The target is a DUF4242 domain-containing protein from an unclassified Mesorhizobium.

Target sequence: MQKYIIERAIPKVGTFEREQLREASRVSNTVLAELGPEIQWVESFVAEDKTFCVYLAKDEEIIQRHAKMSGFPATKITQVKRLFDPTTAHAGA

Starting nanobody, numbered sequentially along the chain: QVQLQESGGGLVQPGGSLRLSCAASGTDLSTHLVGWYRQAPGKERELVASIFANGYILYAESVEGRFTISRDNVKNTLYLQMNSLKPEDTAMYYCRDFYTNSWGQGTQVTVSS

Predicted complex (target, then binder):
């Protein structure tokens, strides 16, 4: 499985309260259960008018299927090639 | 015993209009996320429009500007007004209540000359 960051343009999503996020999560989880183990939702970051969603998935095709079934747009899909963080500065680590 | 009953499908010419209804019993649509799906032959179901409990609405890009979802809380009924219909809108249309994970039986919409 590969890691992806999905940008979803959802106007005013930053104003969603706990209830709307719960409803959105329920939709996503229902679709994920229907698609099976080749796609996993890790977490999402909610900005004012978009979300950044972190997924593990077989490919972009299953991510697009999730978007069509859930109704949450996949405005841009970016594959994560590598990670680095402050500890990456350490040699031999 | 949740029941969702779709109606209003039929045969229509391109450019025409239809209004779908989904009458609900055993559940209260006014407090749930609800929506319309469609499935064309050989394709997966896709969400067409949904309305959150607080009234926030999402449309699929392919129908935005042509379709309107609405909810009548007194009649406990969900609607889909479909205008400017195209042959690619031909599909079985389903009502879904996401809170109860309930589906209706579907109503066929066919757009052809």

Nothing here was measured: all structures and binding effects are computational predictions.

Round 1 makes the swap L58Y in the binder's CDR2, and upon this change the complex is predicted to form far less readily. L58 rests against target F72, whereas the tyrosine variant cannot be placed reliably on the target. A rigid ring with a polar tip may fit this hydrophobic spot poorly. The starting design remains the incumbent, the best design so far.

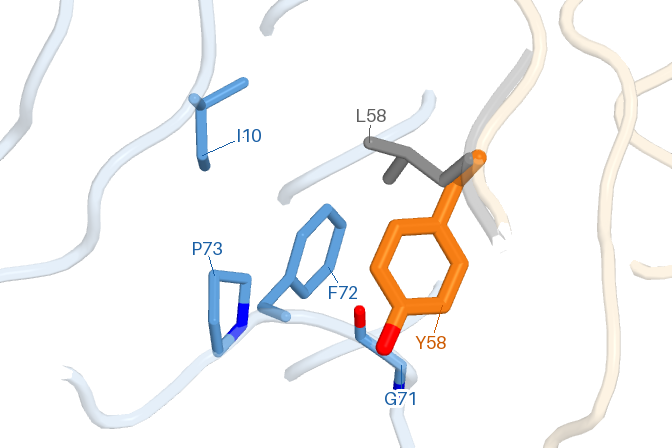
L58Y overlaid on the earlier pose near target I10, G71, F72 and P73, with the old side chain gray, the new one orange and target residues blue. In every panel, a dashed line is a polar contact in that particular model; only those that persist from model to model count as bonds in the text.

Following Y56G, also in CDR2, the target is expected to be bound far worse than by the incumbent. Binder Y56 lies against target I10 and F16 and hydrogen bonds to the backbone of P11. Glycine has no side chain for either job, which probably explains why no dependable binding mode emerges.

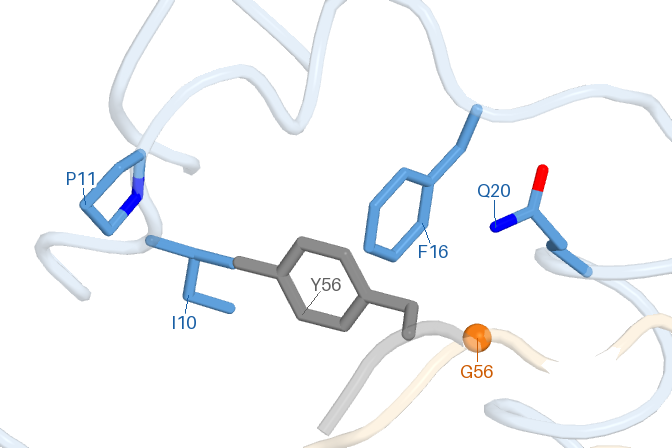
Y56G beside target I10, P11, F16 and Q20.

In the presence of Y56T, modelled binding appears greatly diminished, again without a trustworthy pose. Threonine keeps a hydroxyl, but it is presumably too short to reach target P11 or to cover I10 and F16 as the ring does. Sharing a functional group is little help if that group sits in a different place.

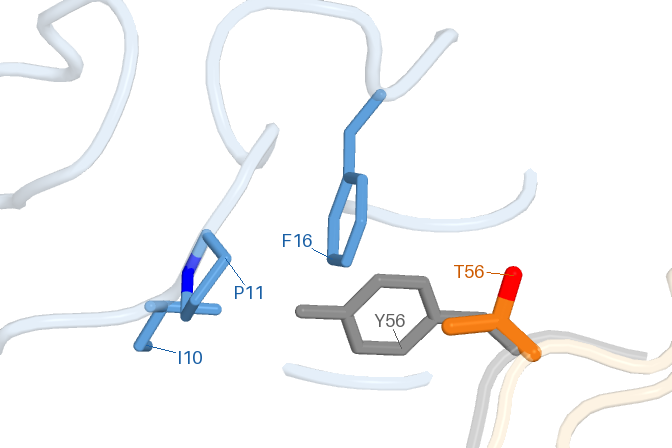
Y56T overlaid on the earlier pose, with target I10, P11 and F16.

Round 4 pairs two CDR1 swaps, D28I/L33V, and greatly boosts predicted affinity. Position 28 has no persistent target contact as either aspartate or isoleucine. V33 touches target E23 and V27 as leucine did, but the backbone hydrogen bond to E23 disappears, as does the contact between binder E46 and target K68. These contacts do not explain the gain, and neither swap can be credited alone. Both are carried forward in the new incumbent.

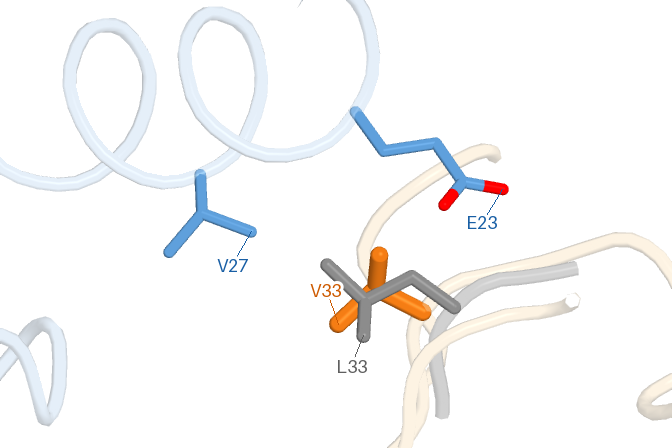
L33V beside target E23 and V27.

Variant L58M has higher computed affinity than the incumbent. Leucine at this CDR2 position contacts only target F72, while methionine keeps that contact and also reaches I10. Its longer, unbranched chain can probably bend along the hydrophobic surface in a way that the tyrosine of round 1 cannot. M58 joins I28 and V33 in the incumbent.

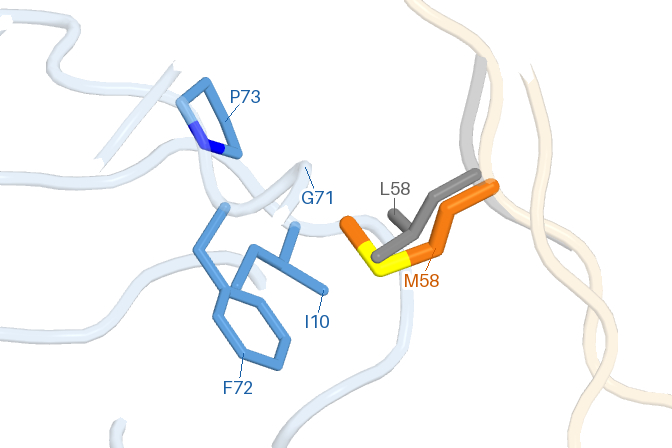
L58M among target I10, G71, F72 and P73.

Upon N54Y in CDR2, the modelled complex forms far less readily. N54 sits against target Q20, whereas tyrosine meets E19 instead. Nearby, binder Y56 and M58 both lose target I10, and Y56 loses its hydrogen bond to P11, although M58 picks up G71. The larger residue seems to pull the loop off its established contacts, so it pays to inspect a swap's neighbors too.

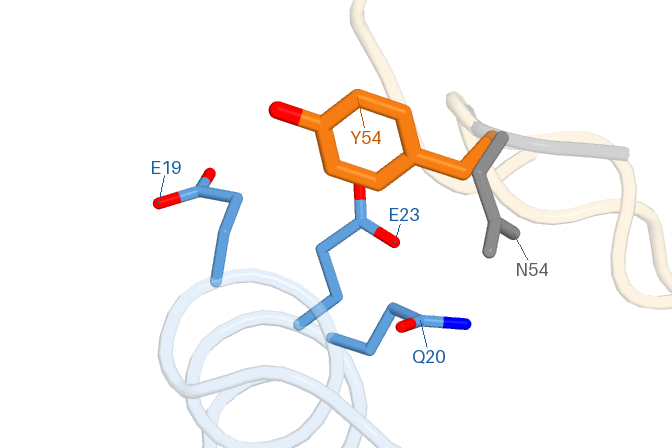
N54Y beside target E19, Q20 and E23.

Following the CDR2 pair A53V/Y56D in round 7, the target is predicted to be held far more weakly than by the incumbent. A53 hydrogen bonds through its backbone to target E23, and Y56 covers I10 and F16, but the variant has no reliable placement to compare. Putting a short, charged aspartate on that hydrophobic patch is a plausible cause, though the valine's share is unknown.

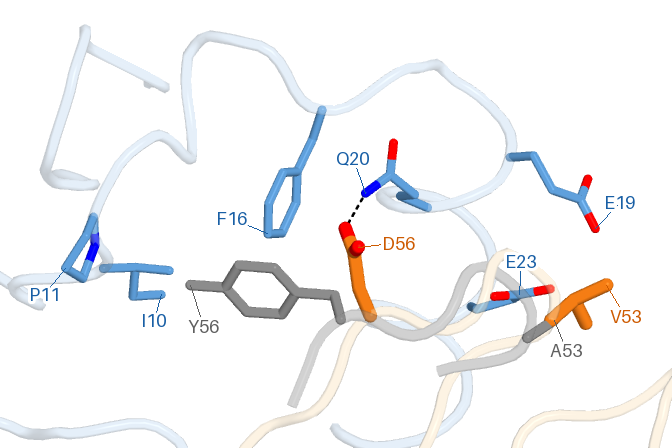
A53V/Y56D with target I10, P11, F16, E19, Q20 and E23.

With A53R/F98G, spanning CDR2 and CDR3, computed binding appears sharply diminished. R53 keeps the backbone hydrogen bond to target E23 but adds no salt bridge. G98 gives up the ring's contact with target V27 and only grazes R26. Binder Y37 also loses target M69, and M58 loses I10. New contacts, including a salt bridge from binder R45 to target E34 and a hydrogen bond from R96 to T30, apparently cannot offset the lost packing.

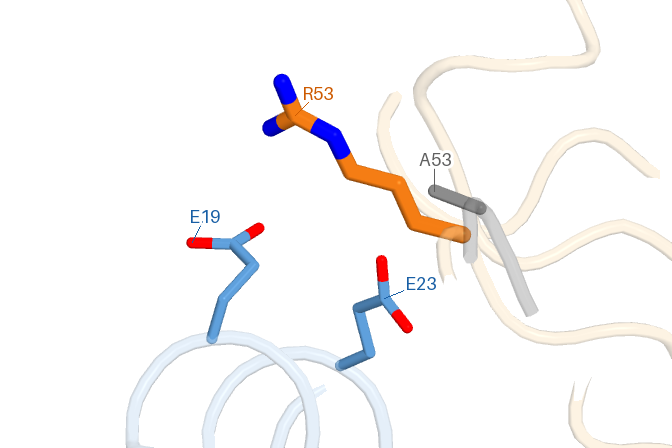
A53R beside target E19 and E23.

The V33L/Y56R pair severely compromises predicted affinity, and the variant finds no convincing pose. The first swap restores the starting leucine next to target E23 and V27, while the second replaces the ring on I10 and F16 with a positive charge. Since the starting design docks with L33, arginine is the likelier culprit, but this round does not separate them.

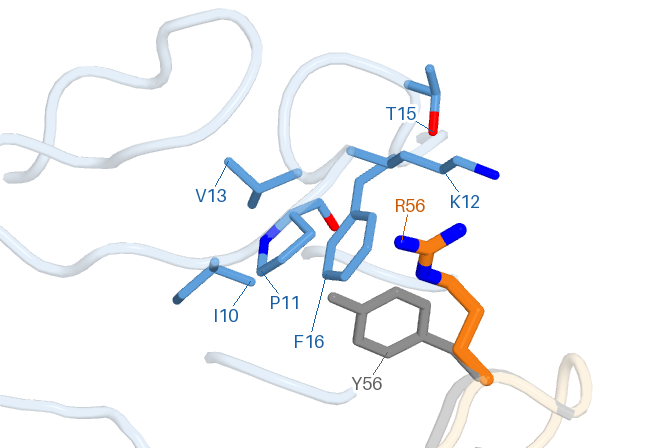
Y56R overlaid on the earlier pose, with target I10, P11, K12, V13, T15 and F16.

In round 10, the CDR2 variant N54H/M58K has far lower expected affinity than the incumbent. N54 touches target Q20 and M58 spans I10 and F72, but the positions of their replacements are too uncertain to interpret. Lysine is long and flexible like methionine, yet burying its charge between hydrophobic residues would be costly. Histidine may also disturb the loop, as tyrosine seems to at position 54.

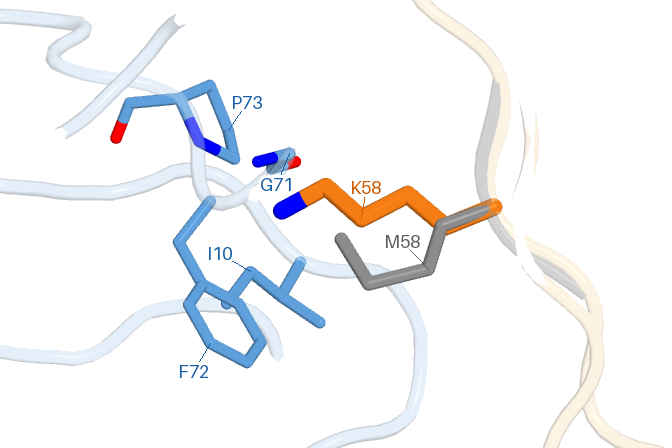
M58K overlaid on the earlier pose, with target I10, G71, F72 and P73.

Upon A53S in CDR2, the complex is predicted to form more readily. Serine keeps the backbone hydrogen bond to target E23 and adds another from its side chain, while binder F52 regains contact with target F16 and Q20. A small hydroxyl is a natural partner for a carboxylate, and it probably fits without crowding the loop. S53 is carried forward in the incumbent.

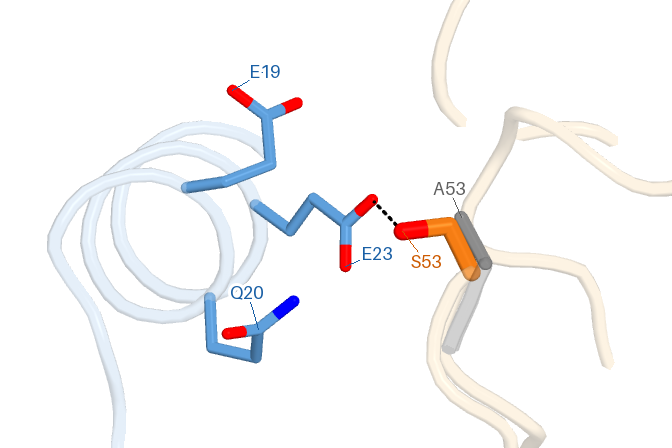
A53S beside target E19, Q20 and E23.

In the presence of R96M in CDR3, modelled binding appears essentially unaffected. The salt bridge from R96 to target E34 is lost, and methionine only brushes T30. However, R45 in the binder's framework now pairs with E34, which may compensate. With no clear gain, the incumbent keeps R96.

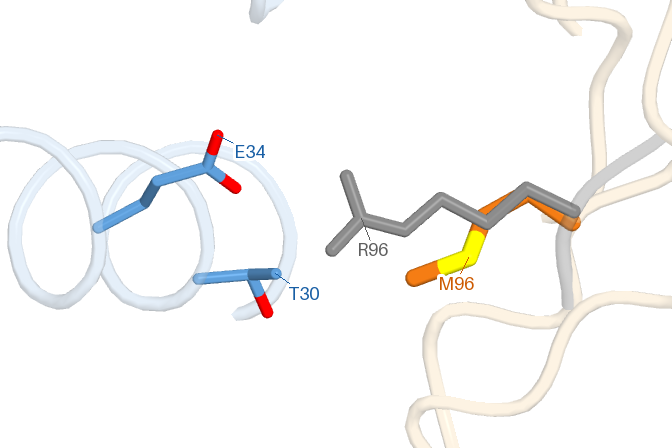
R96M beside target T30 and E34.

Round 13 combines CDR1 and CDR2 swaps in V33N/Y56W, which greatly weakens computed affinity. N33 still touches target V27 and now hydrogen bonds to E23. W56 covers target I10, F16 and additionally F72, but lacks the hydrogen bond to P11. Meanwhile binder F52 loses F16 and Q20, and L47 loses S70. The larger ring may displace its neighbors, although asparagine could share the blame.

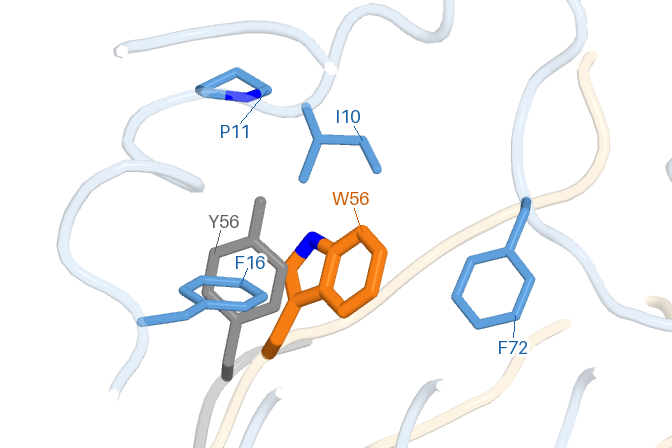
Y56W among target I10, P11, F16 and F72.

Variant F98M, in CDR3, has lower predicted affinity than the incumbent. F98 by now lies across target V27 and T30, about a helical turn apart, while methionine reaches only V27. A broad, flat ring seems to cover this face of the helix better than a slender chain, even though both are hydrophobic.

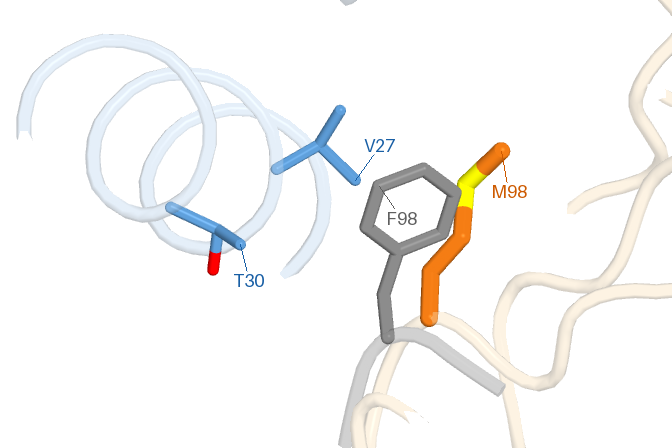
F98M beside target V27 and T30.

Following M58R/R96L, in CDR2 and CDR3, the target is expected to be bound far worse than by the incumbent. The whole binder shifts. R58 leaves target I10 and F72 for a salt bridge with E23, where it also presses against the like-charged R26. L96 touches target Q20 in place of the old pairing with E34, and the framework loses contacts with K68, M69 and S70. A new salt bridge is apparently poor compensation for leaving the original arrangement.

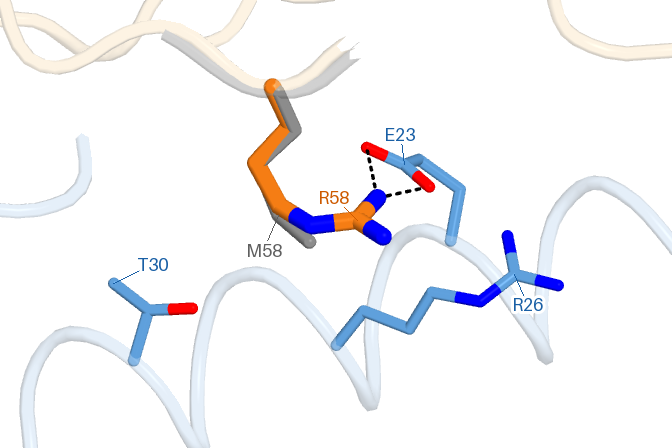
M58R with target E23, R26 and T30, the old binder overlaid on the new pose.

With Y56M/Y99D in round 16, predicted binding appears diminished. In CDR2, M56 keeps target F16 but loses I10 and the bond to P11, and binder F52 slips off F16 and Q20. In CDR3, Y99 leans on target R26, whereas aspartate hardly reaches it despite the opposite charge. The drop is milder than in other rounds that replace Y56, perhaps because methionine preserves some hydrophobic contact without adding bulk.

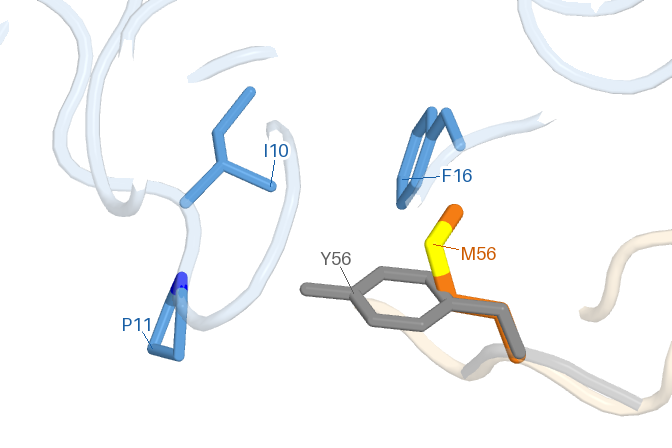
Y56M beside target I10, P11 and F16.

The F52R/Y99H pair severely compromises modelled affinity and leaves no credible pose. F52 in CDR2 is surrounded by target F16, Q20, E23, A24 and F72, while Y99 rests on R26. Arginine probably suits that partly hydrophobic hollow poorly even with E23 nearby, though the effect of histidine is not isolated.

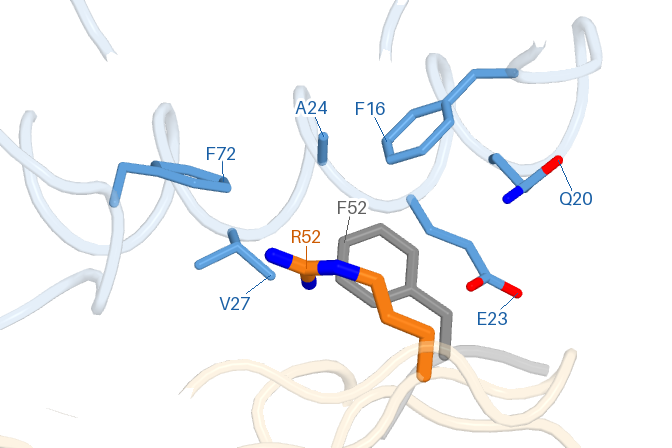
F52R among target F16, Q20, E23, A24, V27 and F72.

Variant M58I/F98Y has far lower computed affinity than the incumbent. I58 keeps target F72 but trades I10 for G71, and Y98 keeps V27 but loses T30. Isoleucine may lack methionine's reach, and the added hydroxyl may reposition the CDR3 ring. Either or both could matter, so swaps that look conservative are not necessarily harmless.

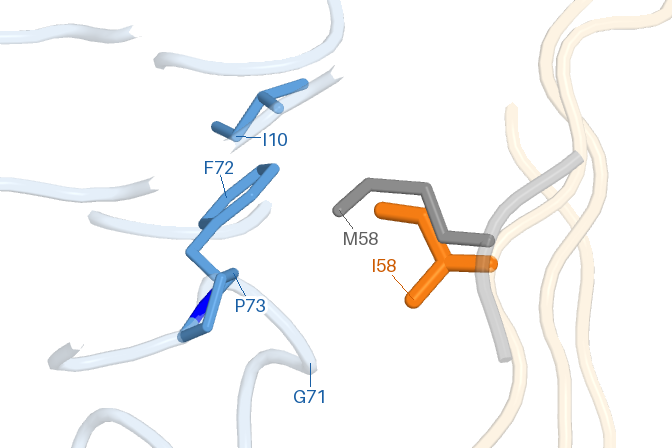
M58I among target I10, G71, F72 and P73.

Upon V33T in CDR1, the complex is predicted to form about as readily as before. Valine rests against target E23 and V27. The similarly shaped threonine keeps V27 and hydrogen bonds to E23 through both backbone and side chain. The cost of stripping water from these polar groups may cancel the benefit, and the incumbent keeps V33.

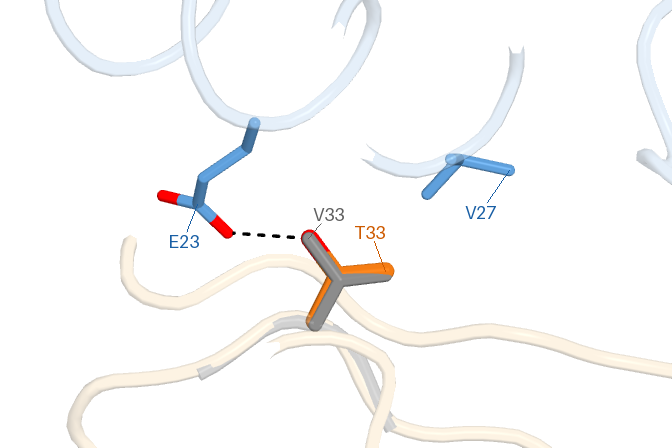
V33T beside target E23 and V27.

The best design overall carries D28I/L33V/A53S/L58M. It has a confidently modelled interface and is predicted to bind far better than the starting nanobody.

Final sequence: QVQLQESGGGLVQPGGSLRLSCAASGTILSTHVVGWYRQAPGKERELVASIFSNGYIMYAESVEGRFTISRDNVKNTLYLQMNSLKPEDTAMYYCRDFYTNSWGQGTQVTVSS

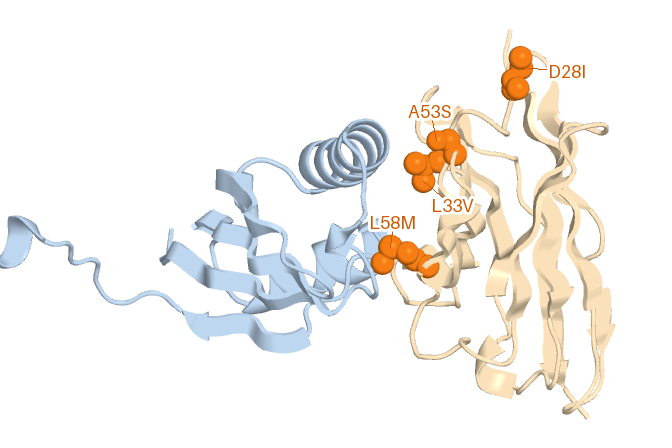
The final complex, with the target pale blue, the binder pale orange and the side chains that differ from the start as orange spheres.

The predictions favor a binder whose CDR2 covers the target's hydrophobic patch of I10, F16 and F72. That means phenylalanine at binder position 52, tyrosine at 56 to combine packing with a hydrogen bond to the P11 backbone, and flexible methionine at 58 to span I10 and F72. Beside target Q20 and E23, they favor small polar residues: serine at 53 to hydrogen bond to E23, and asparagine rather than a bulky ring at 54.

Along the target helix bearing R26, V27 and T30, the predictions favor a compact valine or threonine at binder position 33 and phenylalanine at 98, with Y99 retained against R26. I28 comes with the gain of round 4 but has no evident interface role, and the salt bridge from R96 appears replaceable. Binder framework residues Y37, E44, E46 and L47 hold the target stretch from R65 to G71, though none is varied here.

The changes to avoid, by these predictions, are shrinking Y56, placing tyrosine at 54 or 58, and giving up the ring at 98. Charges at 52, 56 or 58 also look unfavorable, although each appears only alongside another swap. An added contact is most promising when it leaves the existing CDR2 packing intact.